The target was an NADP-dependent oxidoreductase domain-containing protein.

Target sequence: MRGMTKPSRPPKPRPVTYRPADDRYDRMVYRRCGKSGVKLPAISLGLWHNFGGDTPHELKRDLCRTAFDHGITHFDLANNYGPPPGSAETAFGEILKTDFAGYRDELMISSKAGYDMWPGPYGEWGSRKYLVASCDQSLKRMGLDYVDIFYSHRFDPDTPLEETMGALDYIVRSGRALYAGISSYNSQRTKEAVAILKELGTPCLIHQPSYNMLNRWVEHDGLLDTLDDLGIGSIAFTPLAQGILTKKYLGGIPEGSRATQGKSLLDGMINERSLASVRALNDMAEARGQTLAQMALAWVLRGGRVTTALIGASKVSQIEDCAGAVANLEFTDDELAEIDRIASEEDINLWAKSSETD

Starting minibinder sequence: SEQEERDRRLFRSQRRKLKKVVDDMRFGRGMDRSRVGFELSKLNEEAIEANNLENVMFFAILLELLPHLDFSEFQKMLEILFEEFFG

In silico complex, binder last:
């Protein structure tokens, strides 16, 4: 005889209630973002490609929990993060509603609009229409009344900058975001954007550039000096800490490999000199009591110029390793000079530029 | 050697996978910027696990460039780099 009511399946075990580690604030370093009243953790988590709909939700939960347990309070998103676009924000919204329920005020949450997000002429770039519509969609996906920081994700050469900055101003003044940010603007465009926002009375808190010891374009551009002069913080995307600068490659390259033959378009970057440079950097990291990845993050954070380093992660251990970088953020002048020598002598950079020997 | 055999297997596997990404971009088969980033991330993770620094550097370079280029320009560049590296 079937049961009188639809017998429920045995109830799934109640979800384990996540409780953040009591000591989550004990080890992380919190750095003032420019001249603002905001402090950011020295390490921030980006929810880029590993937080979309194709990644198991339980892994995304574990990554976010681990980050917060290590004092990483800053979670950086964008409208198109996934795949599919939007799914990283949707997944984070579920985590906010469940694991992070009751902790909203301990979190700095950011999002962005600027890249291709929906079809038609209004789904990318820097128009007021795109930025405001995308901000509303992001808030809805995450179940938030506001984000802490909203970014123009890239400079739009075809929209008047006054329109783009006016949209950021409206987003802040309307209560959709607490602060404005810009990403991947060069030094000159940063000065122009910040001047417009200052005239409007809206604070530009932070700039998000790509930066690491092997890609120092922002130093040549003068961007870091401009940010210091303007009193604006920075969050550096550091992909090399996630890949190339790993201990695994220190055993050398087999004879006859493509790297030793130097025949590819990339041979200026993938050769025995480049690998010797990585080994030398790893020796320095070991002398400092760090992994190479930790030293790469510490270098980005050195001297207080960069506010926070942005990491991605596909494994809990990557978050734990990167958070450990804060145990030693100081460099001697000799260490910095050696890193500079290795980087200037070796044409390892993300843009595949090689030194001319002519 | 055992490493050289692993490298040849990885090369063939990743060439096949990246070729599909390139073809799907070219023919408009659901390969937008977000999906490309995910696929490149997976390829990079495979190269890391296989201890193949050449492939790690290749995919790391692509992942660094992806958010900074117009998507059609990235597509053209990726087609060229695919042929140079895997062709």
């Amino acid at each position: 005889m079937r049961g009188m009511t639809k017998p429920s399946r045995p109830p799934k075990p109640r979800p384990v209630t996540y409780r953040p580690a009591d000591d989550r604030y004990d080890r992380m370093v919190y750095r003032r973002c420019g001249k603002s009243g905001v402090k950011l953790p020295a390490i921030s988590l980006g929810l880029w490609h590993n937080f979309g709909g194709d990644t198991p939700h339980e892994l995304k939960r574990d990554l976010c929990r681990t980050a917060f347990d290590h004092g990483i309070t800053h979670f950086d998103l964008a409208n198109n993060y996934g795949p599919p676009p939007g799914s990283a924000e949707t997944a984070f919204g579920e985590i906010l509603k469940t694991d992070f329920a009751g902790y909203r005020d301990e979190l700095m949450i950011s999002s962005k609009a600027g890249y291709d997000m929906w079809p038609g002429p209004y789904g990318e770039w820097g128009s007021r229409k795109y930025l405001v519509a995308s901000c509303d969609q992001s808030l809805k996906r995450m179940g938030l009344d506001y984000v802490d920081i909203f970014y123009s994700h890239r400079f739009d050469p075809d929209t008047p900058l006054e329109e783009t900055m006016g949209a950021l101003d409206y987003i802040v003044r309307s209560g959709r975001a607490l602060y404005a940010g810009i990403s991947s603007y060069n030094s000159q465009r940063t000065k122009e954007a910040v001047a417009i926002l200052k005239e409007l009375g809206t604070p530009c808190l932070i700039h998000q550039p790509s930066y690491n010891m092997l890609n120092r374009w922002v130093e040549h551009d003068g961007l870091l000096d401009t940010l210091d002069d303007l009193g604006i913080g920075s969050i550096a995307f550091t992909p090399l800490a996630q890949g190339i600068l790993t201990k695994k490659y220190l055993g050398g390259i087999p004879e006859g490999s493509r790297a030793t033959q130097g025949k590819s378009l990339l041979d200026g970057m993938i050769n025995e000199r480049s690998l010797a440079s990585v080994r030398a950097l790893n020796d320095m990291a070991e002398a400092r009591g760090q992994t190479l990845a930790q030293m790469a993050l510490a270098w980005v954070l050195r001297g207080g110029r960069v506010t926070t380093a942005l990491i991605g992660a596909s494994k809990v251990s990557q978050i734990e390793d990167c958070a450990g970088a804060v145990a030693n953020l100081e460099f001697t002048d000799d260490e910095l000079a050696e890193i500079d020598r290795i980087a200037s002598e070796e044409d390892i950079n993300l843009w595949a530029k090689s030194s001319e020997t002519d | 050697s055992e490493q050289e055999e692993r490298d040849r297997r990885l090369f063939r596997s990743q060439r096949r996978k990246l070729k599909k990404v390139v073809d799907d971009m070219r023919f408009g088969r659901g390969m937008d910027r977000s999906r490309v980033g995910f696929e490149l991330s997976k390829l990079n993770e495979e190269a890391i696990e296989a201890n193949n620094l050449e492939n790690v550097m290749f995919f790391a370079i692509l992942l660094e460039l992806l958010p900074h280029l117009d998507f059609s320009e990235f597509q053209k560049m990726l087609e060229i780099l695919f042929e140079e590296f895997f062709g």

Every complex described here was modeled, and every binding outcome was predicted from those models rather than measured.

The first mutant, E64D, ranked better than the starting design. In binder helix 3, E64 had formed a hydrogen bond with target S210. Aspartate kept the negative charge on a side chain one carbon shorter and only grazed target S210, N215, P239 and W351. The shorter acid may have fitted this spot more comfortably, although the contacts alone did not explain the gain. E64D was carried forward as the running best.

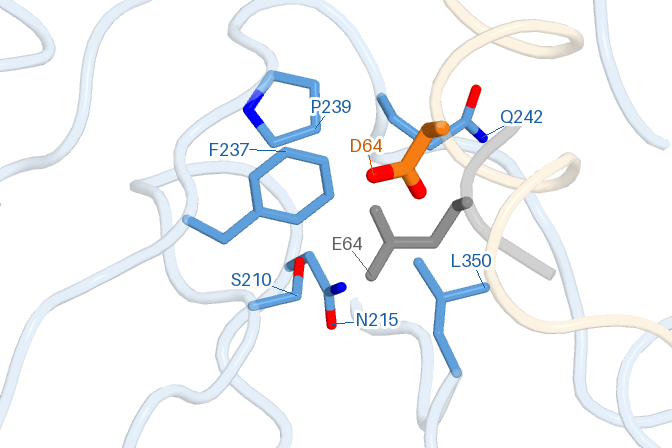
E64D is shown near target S210, N215 and P239, with the old side chain in gray, the new one in orange and target residues in blue. Only one of the repeated predictions is pictured each time, with dashes for its possible hydrogen bonds; the text goes by what most predictions agree on, which may be fewer bonds.

R33H ranked far worse than the running best. Arginine at this helix 2 position had made a salt bridge with target D116, despite lying near the positive charge of target R154. Histidine is shorter and mostly uncharged at neutral pH, so it probably could not replace that pairing. The mutant could not be placed reliably on the target, which left its contacts unknown, and R33 was kept.

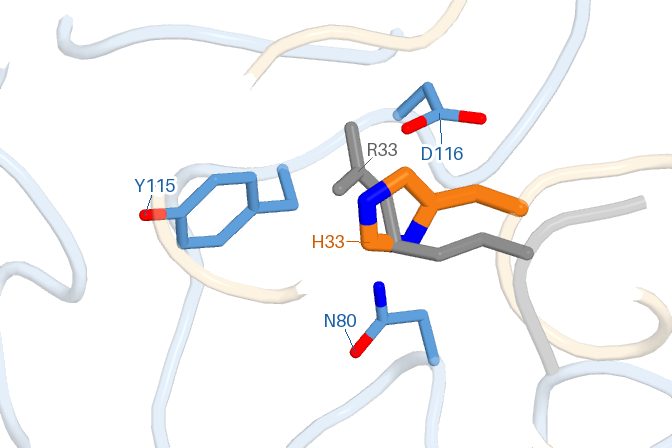
R33H is shown with target N80, Y115 and D116.

R12E+P67M+M77K ranked far better. In helix 3, P67 had rested against target F237. The longer, flexible methionine reached target W48 and T238 as well, while keeping the backbone hydrogen bond to target Y115. Binder position 12, in helix 1, had no consistent target contact before or after, and M77K, in helix 4, gave up a contact with target I253.

The binder also shifted, bringing its I48 against target G243 and K247, while its L53 left target R279 and its F58 left target I270. Fuller packing of M67 against the aromatic side chains was a plausible source of the gain, but no substitution was tested alone. All three joined E64D in the running best.

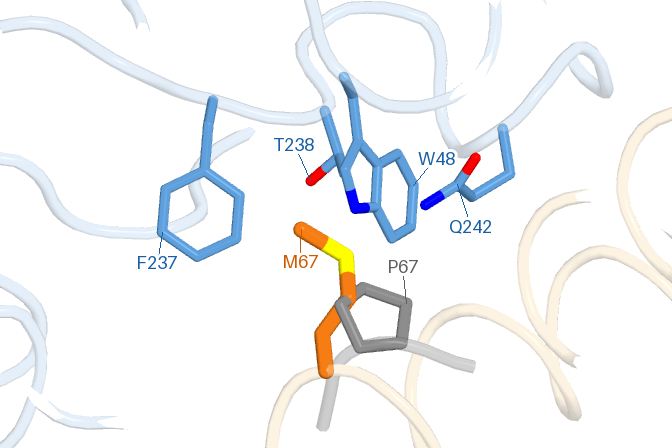
P67M is shown with target W48, F237, T238 and Q242.

With F38I+S41F+D64Y, the design ranked far worse. In helix 2, F38 had lain against target H49, D54 and P83, and S41 had hydrogen-bonded to that same histidine. Binder D64 had by now come to contact target W351 and hydrogen-bond to target S354. The mutant gave no trustworthy arrangement of the complex. Replacing small polar residues with aromatic rings may have crowded the interface, but that could not be separated from losing the F38 ring. The set was discarded.

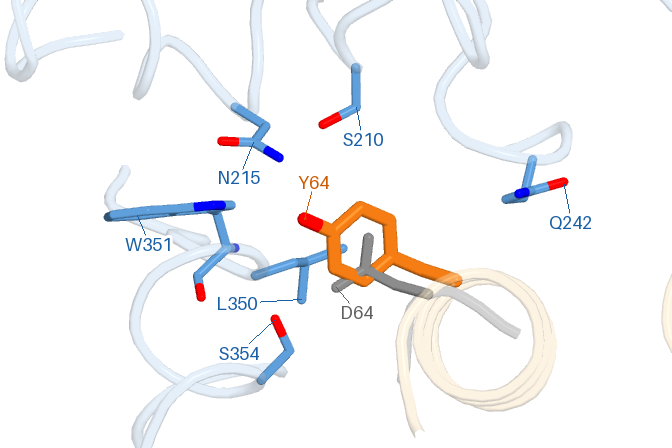
D64Y is shown with target S210, N215, W351 and S354.

G37K ranked worse and was dropped. The glycine in helix 2 had only brushed target H49, and lysine made similarly faint contact with target W48 and H49. Meanwhile, binder M67 lost its packing against target W48. The long, charged side chain seemed to disturb a neighboring interaction while adding little of its own.

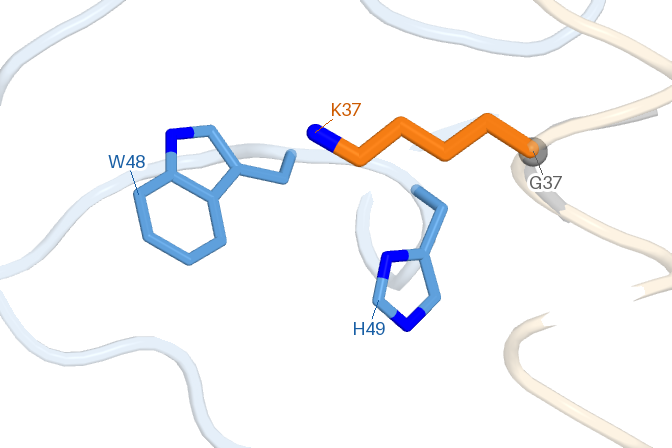
G37K is shown beside target W48 and H49.

The E45W mutant ranked worse. From helix 2, E45 had formed a salt bridge with target K315 and a hydrogen bond with target Q318. Tryptophan lay against Q318 but made neither polar interaction. Extra surface apparently did not compensate for losing a carboxylate suited to these partners, and the glutamate stayed.

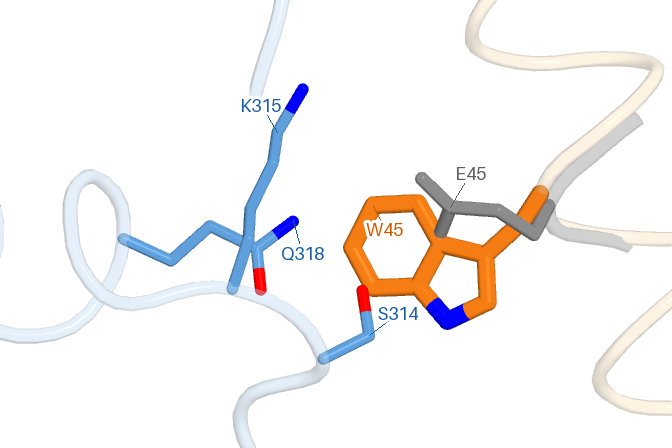
E45W is shown with target S314, K315 and Q318.

Substituting F38V made the design rank worse. Valine still touched target H49 and P83 but no longer reached target D54, and binder S41 lost both its hydrogen bond and its packing with target H49. The broad phenylalanine ring probably covered this patch more fully and helped position the histidine for S41. F38 was retained.

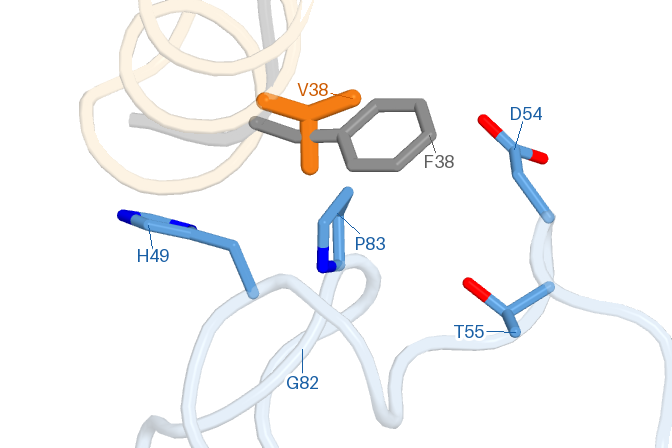
F38V is shown with target H49, D54 and P83.

F38Y+E45Q+M57L ranked worse than the running best. Tyrosine kept the same partners as binder F38. The neutral Q45 lost the salt bridge to target K315 and only skimmed target S314 and Q318. In helix 3, M57 had nestled among target I244, I270, L275 and L350, whereas the shorter, branched leucine missed L350.

Elsewhere, binder E84 gained a hydrogen bond to the backbone of target L265, and binder D64 lost its bond to target S354. The missing charge and reduced hydrophobic reach were both reasonable suspects, though neither was isolated. None of the substitutions was kept.

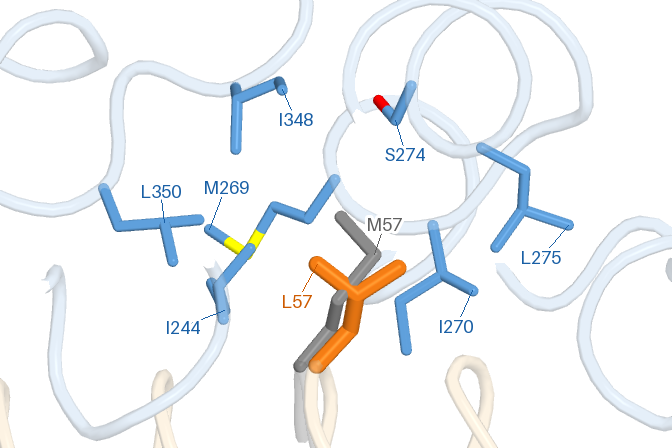
M57L is shown among target I244, I270, L275 and L350.

The combination E4A+L65P+D70L ranked worse. In helix 1, alanine removed a potentially repulsive approach to target E255. At binder loop position 70, leucine settled against target W125, which aspartate had scarcely reached. In helix 3, proline lost the light contact that L65 had made with target S354.

Proline lacks the backbone amide hydrogen that helps hold a helix together, so distortion may have outweighed two chemically sensible changes. Contacts along that helix did rearrange, with binder M57 trading target L275 for S274 and binder M67 leaving target T238. The cause remained uncertain, and the running best stood.

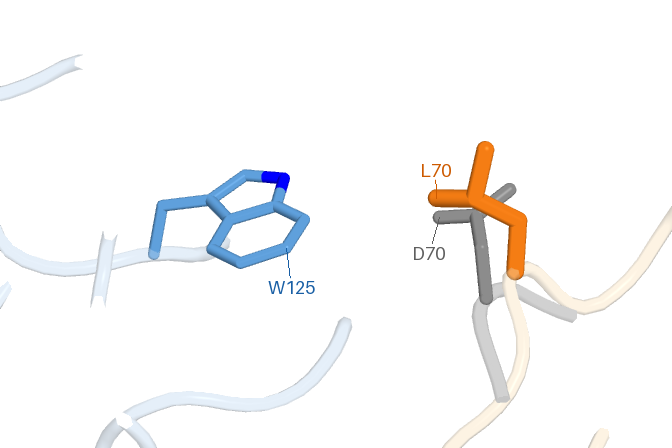
D70L is shown next to target W125.

S34M+L53V+F85R ranked worse and was set aside. In helix 2, S34 had touched target P83 and P85, while methionine spread across target W48, N80, Y81, G82 and P83. Shortening L53 in helix 3 preserved contact with target Y249 and L275 but not V278. In helix 4, F85 had leaned on target L265 and made a backbone hydrogen bond to target R258, whereas arginine merely grazed the like-charged R258. These losses may have outweighed any benefit from the wider reach of binder M34.

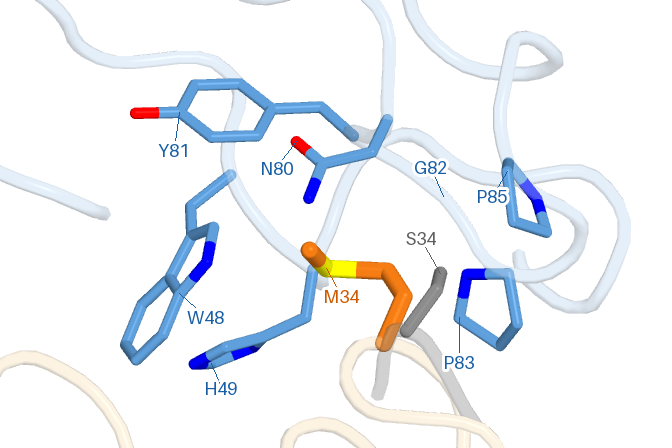
S34M is shown with target W48, N80, Y81, G82, P83 and P85.

On its own, R35M ranked worse. Methionine preserved this helix 2 position's contact with target P83 but could not form the arginine's salt bridge with target D54. Binder F38 also lost contact with target H49. Since both side chains are long and flexible, the comparison suggested that the positive charge mattered, and R35 remained.

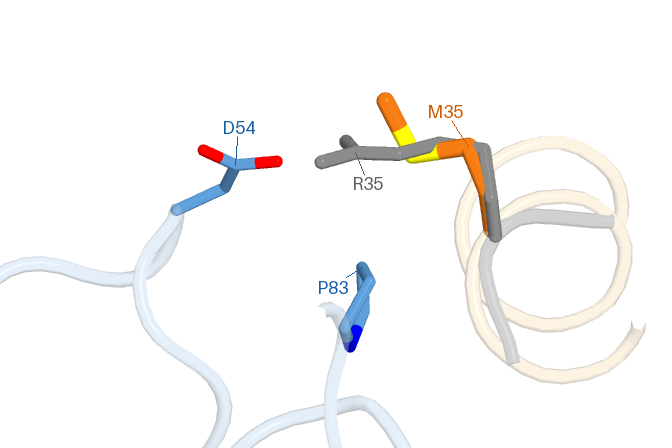
R35M is shown with target D54 and P83.

I61F ranked about level with the running best. In helix 3, isoleucine had contacted target L266, M269, I270 and L350. Phenylalanine kept L266 and M269 and exchanged the others for target W351, which binder A60 now reached too. This hydrophobic surface appeared to accept either shape. With no clear advantage, the substitution was not adopted.

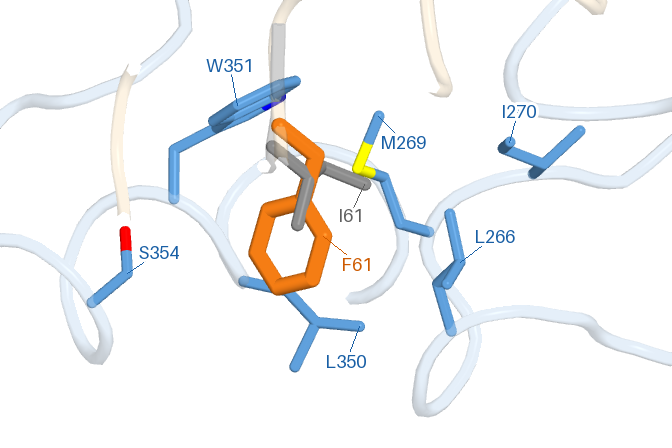
I61F is shown among target L266, M269, I270, L350 and W351.

R33E+F38W+I48M ranked worse. Reversing the charge at binder position 33 removed the salt bridge with target D116 and the packing against target Y115, and the glutamate formed no lasting pair with nearby target R154. Tryptophan kept the partners of binder F38. In helix 2, M48 retained contact with target G243 and the backbone hydrogen bond to target K247, but its packing moved from K247 to T246. Loss of the arginine was a likely contributor, given R33H, although the contacts did not explain why this mutant suffered less. These substitutions were not carried forward.

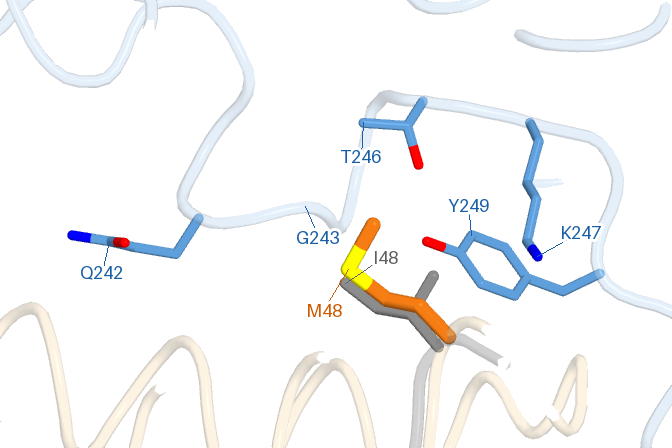
I48M is shown with target G243, T246 and K247.

The best design overall was R12E+E64D+P67M+M77K. It ranked far better than the starting design, and its interface was predicted with confidence.

Final sequence: SEQEERDRRLFESQRRKLKKVVDDMRFGRGMDRSRVGFELSKLNEEAIEANNLENVMFFAILLDLLMHLDFSEFQKKLEILFEEFFG

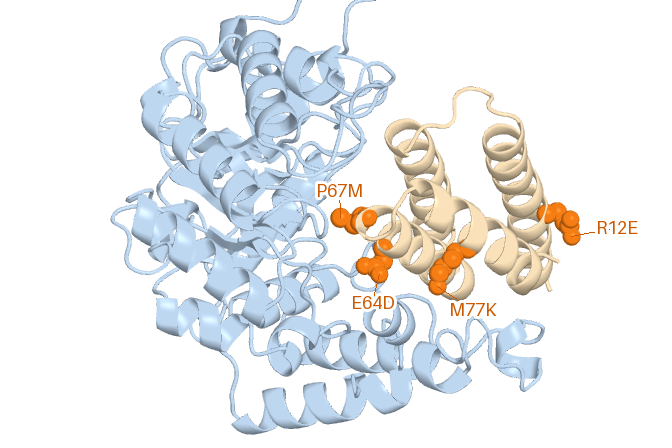
The whole final complex is shown with the target in pale blue, the binder in pale orange and the side chains that differ from the start as orange spheres.

Against this target, the predictions favored a binder whose helix 2 matched the charges facing it, with R33 opposite target D116, R35 opposite target D54 and E45 opposite target K315. They also favored phenylalanine over valine at binder position 38, against target H49, D54 and P83. Tyrosine and tryptophan kept those contacts but appeared only in combinations that ranked worse.

Along helix 3, the favored design presented hydrophobic side chains with enough reach. Binder L53 and M57 met the surface around target L275, isoleucine or phenylalanine at binder position 61 met target L266 and M269, and binder M67 met target W48 and F237, though its benefit was seen only alongside R12E and M77K. At binder position 64, the short aspartate was preferred to glutamate.

The predictions argued against removing the helix 2 salt bridges, shrinking binder F38 or replacing binder G37 with lysine. More tentatively, because the evidence came from combined substitutions, they discouraged aromatic rings at binder positions 41 and 64, shorter side chains at 53 and 57, proline at 65 and arginine at 85.